Changing a minibinder against a YCII-related protein

The target is a YCII-related domain-containing protein from Actinomycetota, and the sequence used here may be just one domain of it.

Target sequence: MPKYMLTYHGEAGPMPSEPAEIEAVMAEWGAWYGTMGDNLVDGGAPFGAHAAVGPDGSSVASPAALSGYTVINANDLDAAVSVAKGCPVLANGHTVQVSEAIDMG

The site is a helix and the loops on either side. The helix presents the target's P19, I22, E23, M26, W29 and Y33, along with the small A27, G30, A31 and G34. The loop before it carries M15, P16 and S17, and the loop after it includes L40, D42 and P46.

The binder has 93 residues and meets this surface with its second and third helices.

Starting binder: SSEKIEEAFKKLEEFLRKSGPKVYFFYFKFFRYYFQAISLEKDPEEARKRKEELVEIFLRVFKRFKKEFGGEDEKDIDEEELKRLLQEIIDAQ

Modelled complex:
């Protein structure tokens, strides 16, 4: 079954500090993960610090504002997109990019 | 100490890996993430209070997921051991 990387694009918001907000976030992500079952490869993480390296090895500005990732298995791109439509980051105005990781053997 | 906290998290991680669905393990990552953020609080008493609150949140949401996604694994999960492991993390500070 093909592997897809979901990358999240958008400004990192403040981490929620209110107990009710934390509970809602944990419940939303847990529910989304639960619907995937064995197709969840890596639940992912929010990204912290960024750095980028140009073709000559020098430090350059990061080309994209990535805020996190998740890795899943899906039968095809359309199935992976259907999973991505349930991602909690969408409610925060973030975009989920879905990329096939081609199986190299 | 940070060594004791890391050991306590490893014990909880191992317990969750044995408990069934992958959702338990990835759900645990949110607990660890918020626990680390709360540990940056300047006031140790406020940090401890918020960590105890986080444990209550974790248990409440975990029970929901166990019912919804646990299936037959629900019968094998030792909730008292889970509570003990979470308390060990709080006490390791």
């Amino acid at each position: 079954m093909p592997k897809y990387m979901l990358t999240y694009h958008g400004e990192a918001g403040p981490m929620p500090s209110e107990p009710a907000e934390i509970e809602a976030v944990m419940a939303e992500w847990g529910a989304w993960y639960g619907t995937m079952g064995d197709n969840l490869v890596d639940g992912g993480a929010p990204f912290g610090a960024h750095a980028a390296v140009g073709p000559d090895g020098s430090s350059v500005a990061s080309p994209a504002a990535l805020s996190g990732y998740t890795v899943i298995n899906a039968n095809d791109l359309d199935a992976a997109v259907s999973v991505a439509k349930g991602c909690p980051v969408l409610a925060n105005g973030h975009t989920v990019q879905v990329s096939e990781a081609i199986d190299m053997g | 100490s940070s060594e004791k906290i890391e050991e306590a998290f490893k014990k909880l991680e191992e317990f969750l890996r044995k408990s069934g669905p992958k959702v338990y393990f990835f759900y645990f990552k949110f607990f660890r993430y918020y626990f680390q953020a709360i540990s940056l609080e300047k006031d140790p008493e406020e940090a401890r209070k918020r960590k105890e609150e986080l444990v209550e949140i974790f248990l409440r949401v975990f029970k929901r997921f166990k019912k919804e996604f646990g299936g037959e694994d629900e019968k094998d999960i030792d909730e008292e051991e889970l509570k003990r492991l979470l308390q060990e993390i709080i006490d390791a500070q």

All structures and shifts in binding described here come from computation, with nothing measured. Each design is built from, and compared with, the best one so far, which I call the incumbent.

The first design combines E53L and R60A in helix 3, and it scores far below the incumbent. Leucine lies against the target's P19 just as glutamate did, but alanine hardly reaches the target's E23, with which R60 formed a salt bridge. The binder's R64 picks up that pairing. The loss may come from shortening R60, removing the charge at 53, or both.

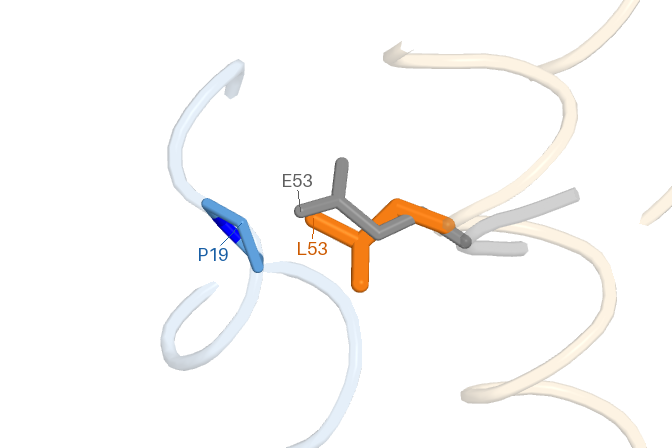
E53L beside the target's P19, with the old side chain in gray, the new one in orange and target residues in blue. Dashes in these pictures mark polar contacts in a single prediction; the description keeps to bonds found in a majority of the models.

V61W, further along helix 3, is predicted to be severely damaging. Valine sits against the target's E23 and A27, whereas tryptophan lies over G30. The binder's F58 also loses the target's M26, and its F30 loses V25. The large ring probably cannot fit where valine did and disturbs the packing nearby.

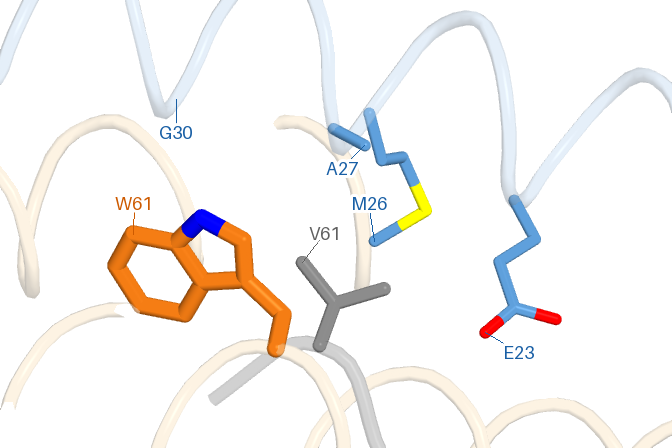
V61W with the target's E23, M26, A27 and G30.

Making Y27L and Y34F together in helix 2 gives a design that scores above the incumbent. Leucine keeps tyrosine's contact with the target's M26. Phenylalanine keeps M15, P16, I22 and M26 on the target and adds V25, although the binder's V61 slips off A27. Both changes remove a hydroxyl from a greasy area, which plausibly makes burial cheaper, but neither can be credited alone. The pair is carried forward.

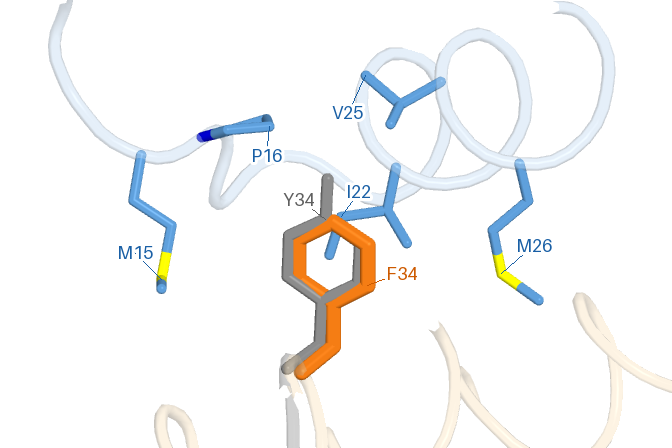
Y34F among the target's M15, P16, I22, V25 and M26.

K29R is predicted to be tolerated, with no gain. This helix 2 lysine forms a salt bridge with the target's D42 and a hydrogen bond to the backbone of G44. Arginine, also long and positive, does the same, and the incumbent keeps its lysine.

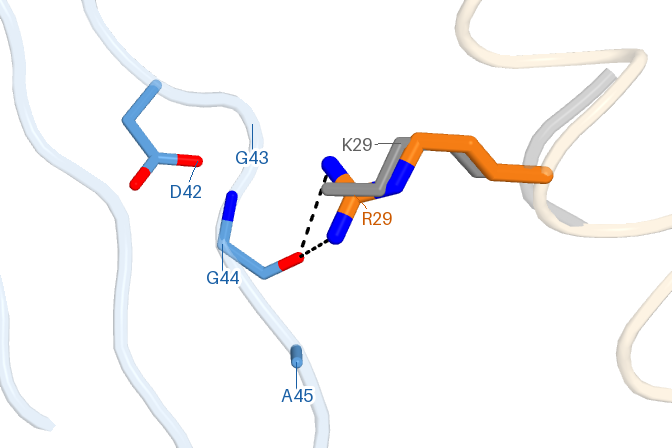
K29R near the target's D42, G43, G44 and A45.

With R50L in helix 3, the design scores level with the incumbent. A hydrogen bond to the backbone of the target's S17 gives way to nonpolar contact with P19, and the binder's K29 loses its salt bridge. The new packing may offset those losses, or the polar contacts may be worth little. R50 stays.

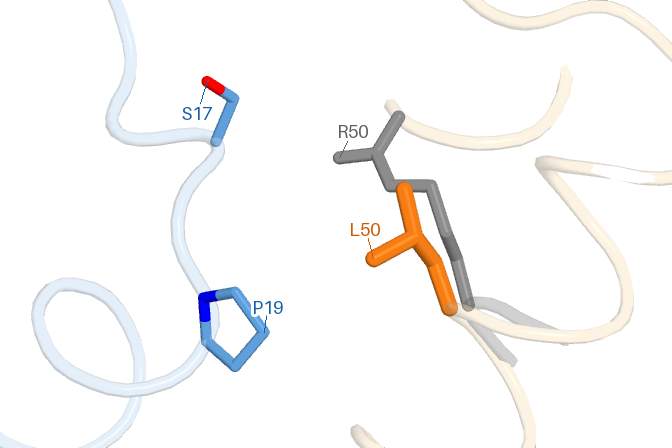
R50L alongside the target's S17 and P19.

The helix 3 pair R60Y and F65Q also scores about even and is set aside. Tyrosine rests against the target's E23 in place of the salt bridge. Glutamine gives up phenylalanine's contacts with A27 and A31 on the target but stays on G30, hydrogen bonding to its backbone. Elsewhere the binder's V61 regains A27, while its K22, V23 and K29 shed contacts. The two changes could be masking each other, but the R60 salt bridge appears dispensable in this combination.

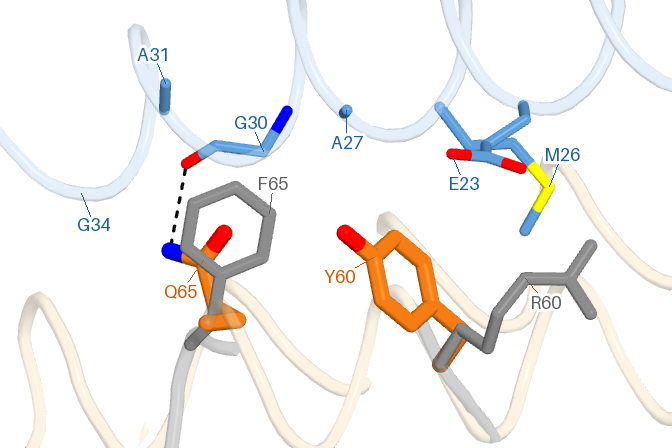
F65Q and R60Y with the target's E23, M26, A27, G30, A31 and G34.

V61A scores below the incumbent. Valine by now rests on the target's M26, while alanine makes no lasting contact, and the binder's F58 again comes away from M26. Taken with the tryptophan result, this suggests a snug space that a medium-sized nonpolar side chain fills well.

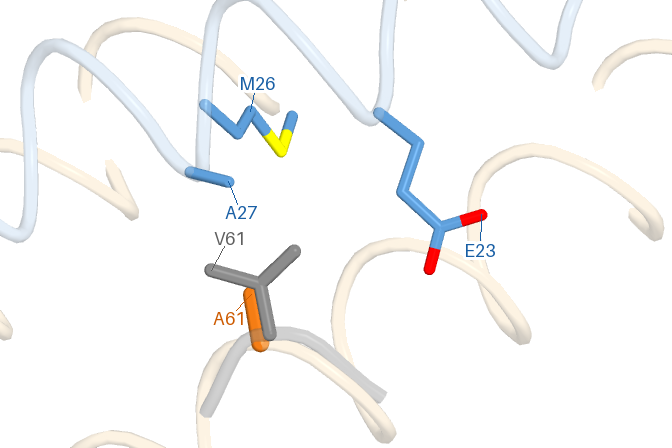
V61A facing the target's E23, M26 and A27.

K29T is predicted to be tolerated but is not adopted. Threonine is short and uncharged, and it loses both the salt bridge to the target's D42 and the hydrogen bond to G44. Since lysine, arginine and threonine fare alike, these bonds probably add little, as is common when water can compete for the same groups.

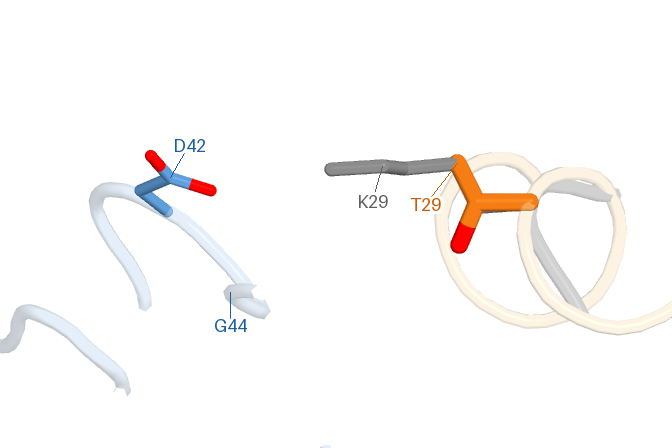
K29T near the target's D42 and G44.

K22W in helix 2 and F69L in helix 3 are together predicted to be damaging. Lysine hydrogen bonds to the backbone of the target's D38 and L40 and leans on L40, whereas tryptophan leaves that loop for G30, Y33 and G34 on the target helix. Leucine loses phenylalanine's hold on the target's A31 and G34. The binder's V23 also comes off G34, and its K29 off D42. With both ends of the patch altered, the cost cannot be assigned to either change.

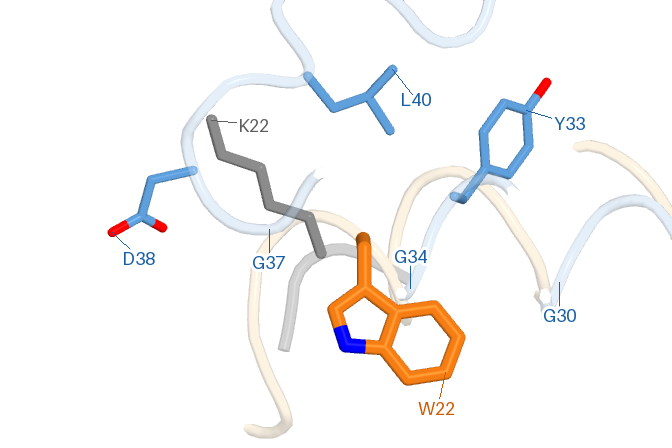
K22W with the target's G30, Y33, G34, G37, D38 and L40.

F69Y scores about the same as the incumbent, so phenylalanine remains. The ring still covers the target's G34, though no longer A31, and the binder loses the K29 salt bridge and F58's contact with M26. A flat ring suits the surface over a glycine, which may be why either aromatic serves.

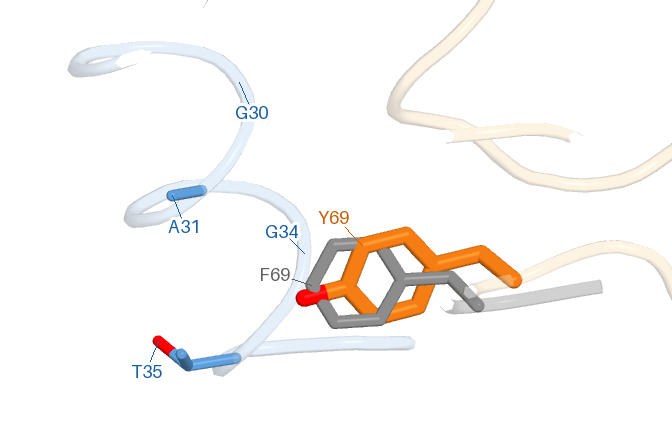
F69Y over the target's G30, A31, G34 and T35.

F65M is predicted to be advantageous. Methionine keeps the target's G30 and A31 and gives up A27, which the binder's V61 now touches, while the binder's F69 extends to T35. The K29 salt bridge and the contact between the binder's F34 and the target's V25 are lost. A flexible nonpolar chain may let helix 3 settle more comfortably against these small residues. This design becomes the incumbent.

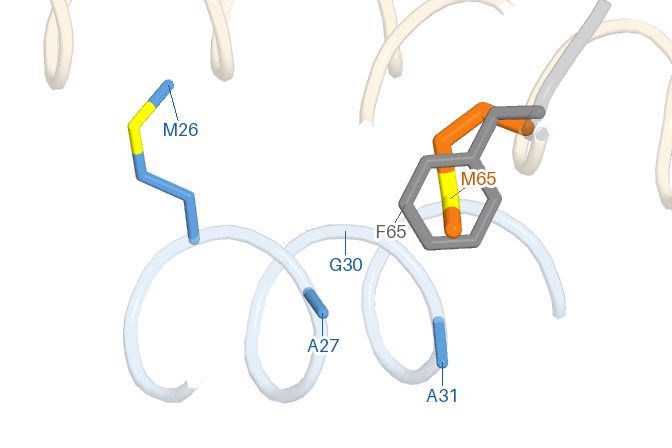
F65M against the target's M26, A27, G30 and A31.

Y33M, in the binder's helix 2, leaves the prediction essentially unchanged. Tyrosine touches the target's M15 in the incumbent, and methionine touches both M15 and P46. Either side chain seems to give enough nonpolar cover here, and the tyrosine is retained.

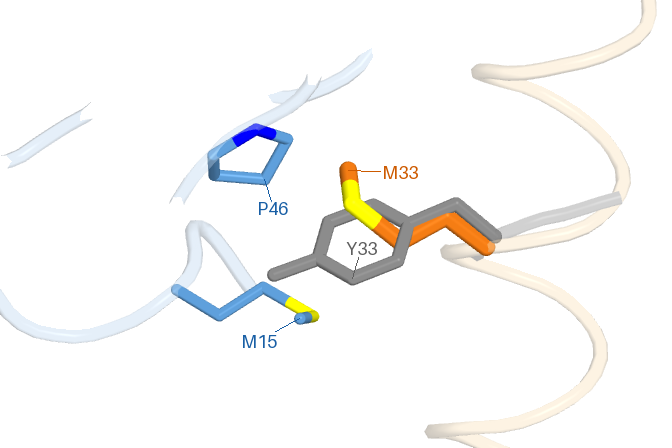
The binder's Y33M beside the target's M15 and P46.

I89V scores neither above nor below the incumbent and is left out. The position is in helix 4, and neither residue has a persistent contact with the target, so removing a methyl group would be expected to matter little.

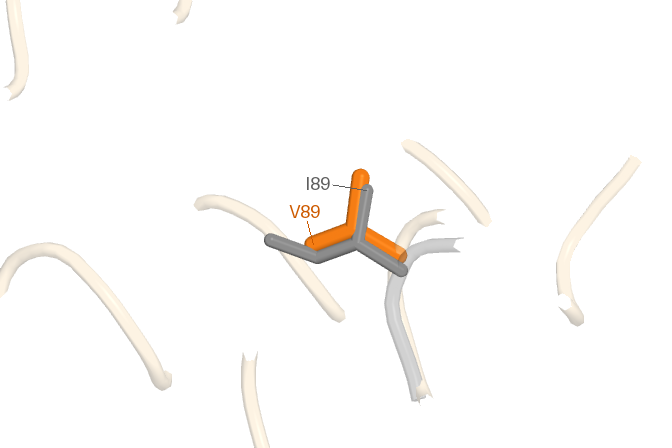
I89V, with no target residue near enough to be drawn.

Back in helix 3, I57V is predicted to be tolerated. Valine reaches the same target residues as isoleucine, namely P19, I22 and E23. The shorter branched side chain apparently suffices, but it offers no gain and I57 stays.

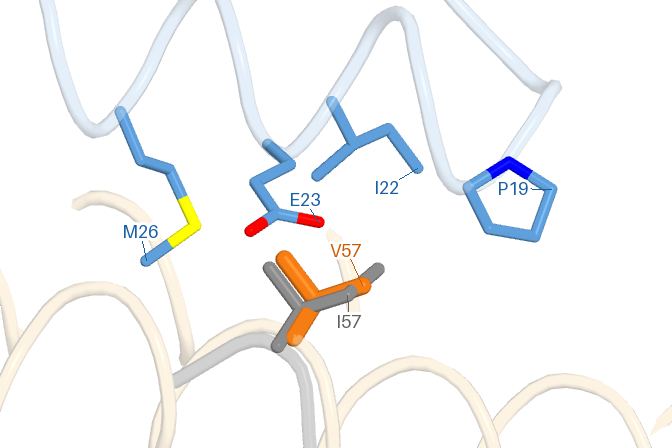
I57V with the target's P19, I22, E23 and M26.

F26H in helix 2 scores on a par with the incumbent. Histidine keeps phenylalanine's contacts with the target's Y33, L40, D42 and G43 and adds a hydrogen bond to the G43 backbone. The binder's K29 also regains its bonds to D42 and G44. The spot evidently accepts a polar ring, but the extra bonds bring no net benefit and the change is dropped.

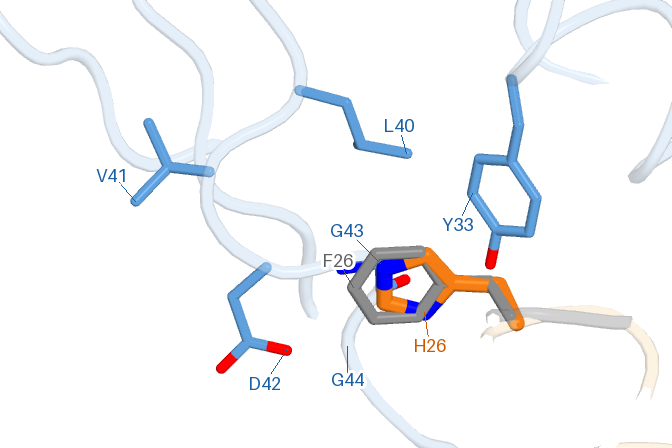
F26H among the target's Y33, L40, D42, G43 and G44.

For A37I, also in helix 2, the prediction is neutral. Alanine sits against the target's M15, while the larger isoleucine only grazes it. Added bulk does not turn into added packing, and alanine is kept.

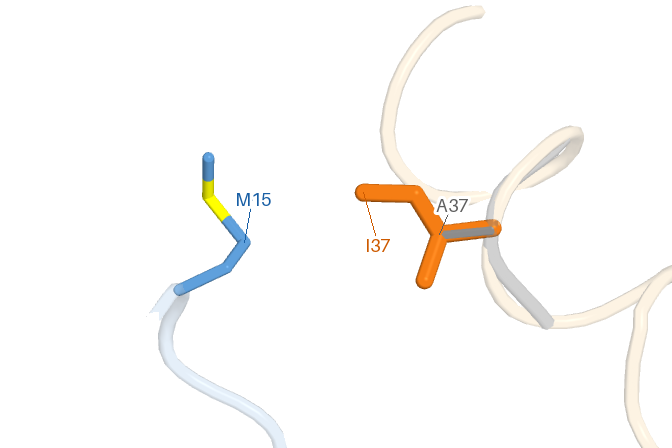
A37I next to the target's M15.

L27K is predicted to be damaging. Leucine lies on the target's M26 and G30, but lysine holds neither. The binder's K22 also loses L40 and its V23 loses G30, although its F34 recovers V25. Tyrosine and leucine both packed here, so the likely problem is that a charged group is costly to bury against this nonpolar surface.

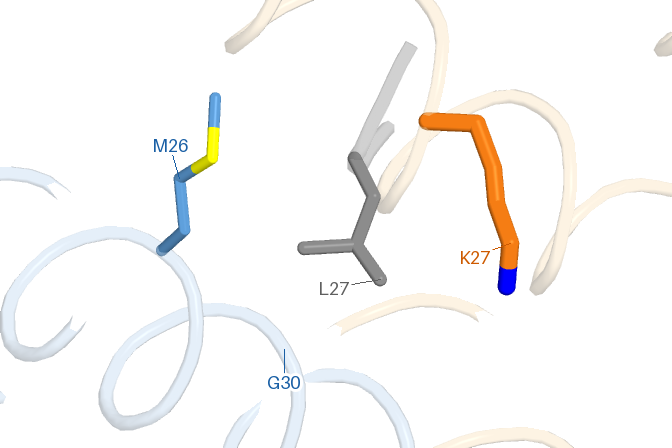
L27K opposite the target's M26 and G30.

F26E scores above the incumbent and is kept. Glutamate still lies against the target's Y33, L40 and G43, and it hydrogen bonds to the G43 backbone. The binder's K29 regains its bonds to D42 and G44, while its V23 leaves G34. The contacts do not really explain the gain, since histidine made the same bonds without benefit and glutamate brings a like charge close to the target's D42. One possibility is that it pairs with the binder's own K22 or K29 and steadies the helix.

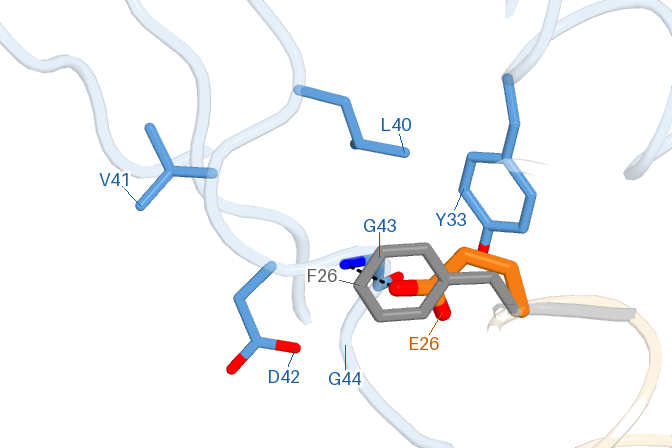
F26E among the target's Y33, L40, D42, G43 and G44.

That design is the best overall. It carries F26E, Y27L, Y34F and F65M, scores far above the starting binder, and has a confidently predicted interface.

Final binder: SSEKIEEAFKKLEEFLRKSGPKVYFELFKFFRYFFQAISLEKDPEEARKRKEELVEIFLRVFKRMKKEFGGEDEKDIDEEELKRLLQEIIDAQ

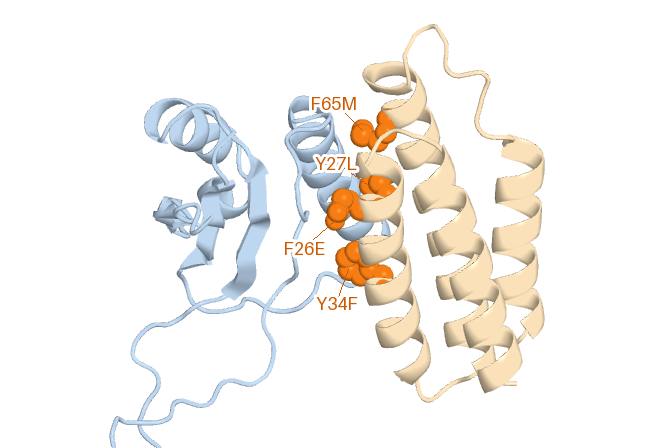
The final complex, with the target in pale blue, the binder in pale orange and side chains that differ from the start as orange spheres.

The predictions favor a closely fitted nonpolar core around the target's M26, supplied by the binder's L27, F30, F34, F58 and V61. F30 and F58 were never changed, so their role is inferred from contacts alone. Position 61 does best with valine, and both alanine and tryptophan are to be avoided. Leucine at 27 and phenylalanine at 34 are favored as a pair over tyrosines, and lysine at 27 is disfavored. Over the target's small G30, A31 and G34, the predictions prefer methionine to phenylalanine at binder position 65 and accept either phenylalanine or tyrosine at 69.

The rim is more forgiving, with binder positions 29, 33, 37, 50 and 57 all taking substitutions at little predicted cost. E53L with R60A and K22W with F69L are combinations to avoid, though the individual changes are not separated. Beside the target's L40 to G44 loop, the predictions favor glutamate at binder position 26, despite the negative charge of the target's D42 nearby.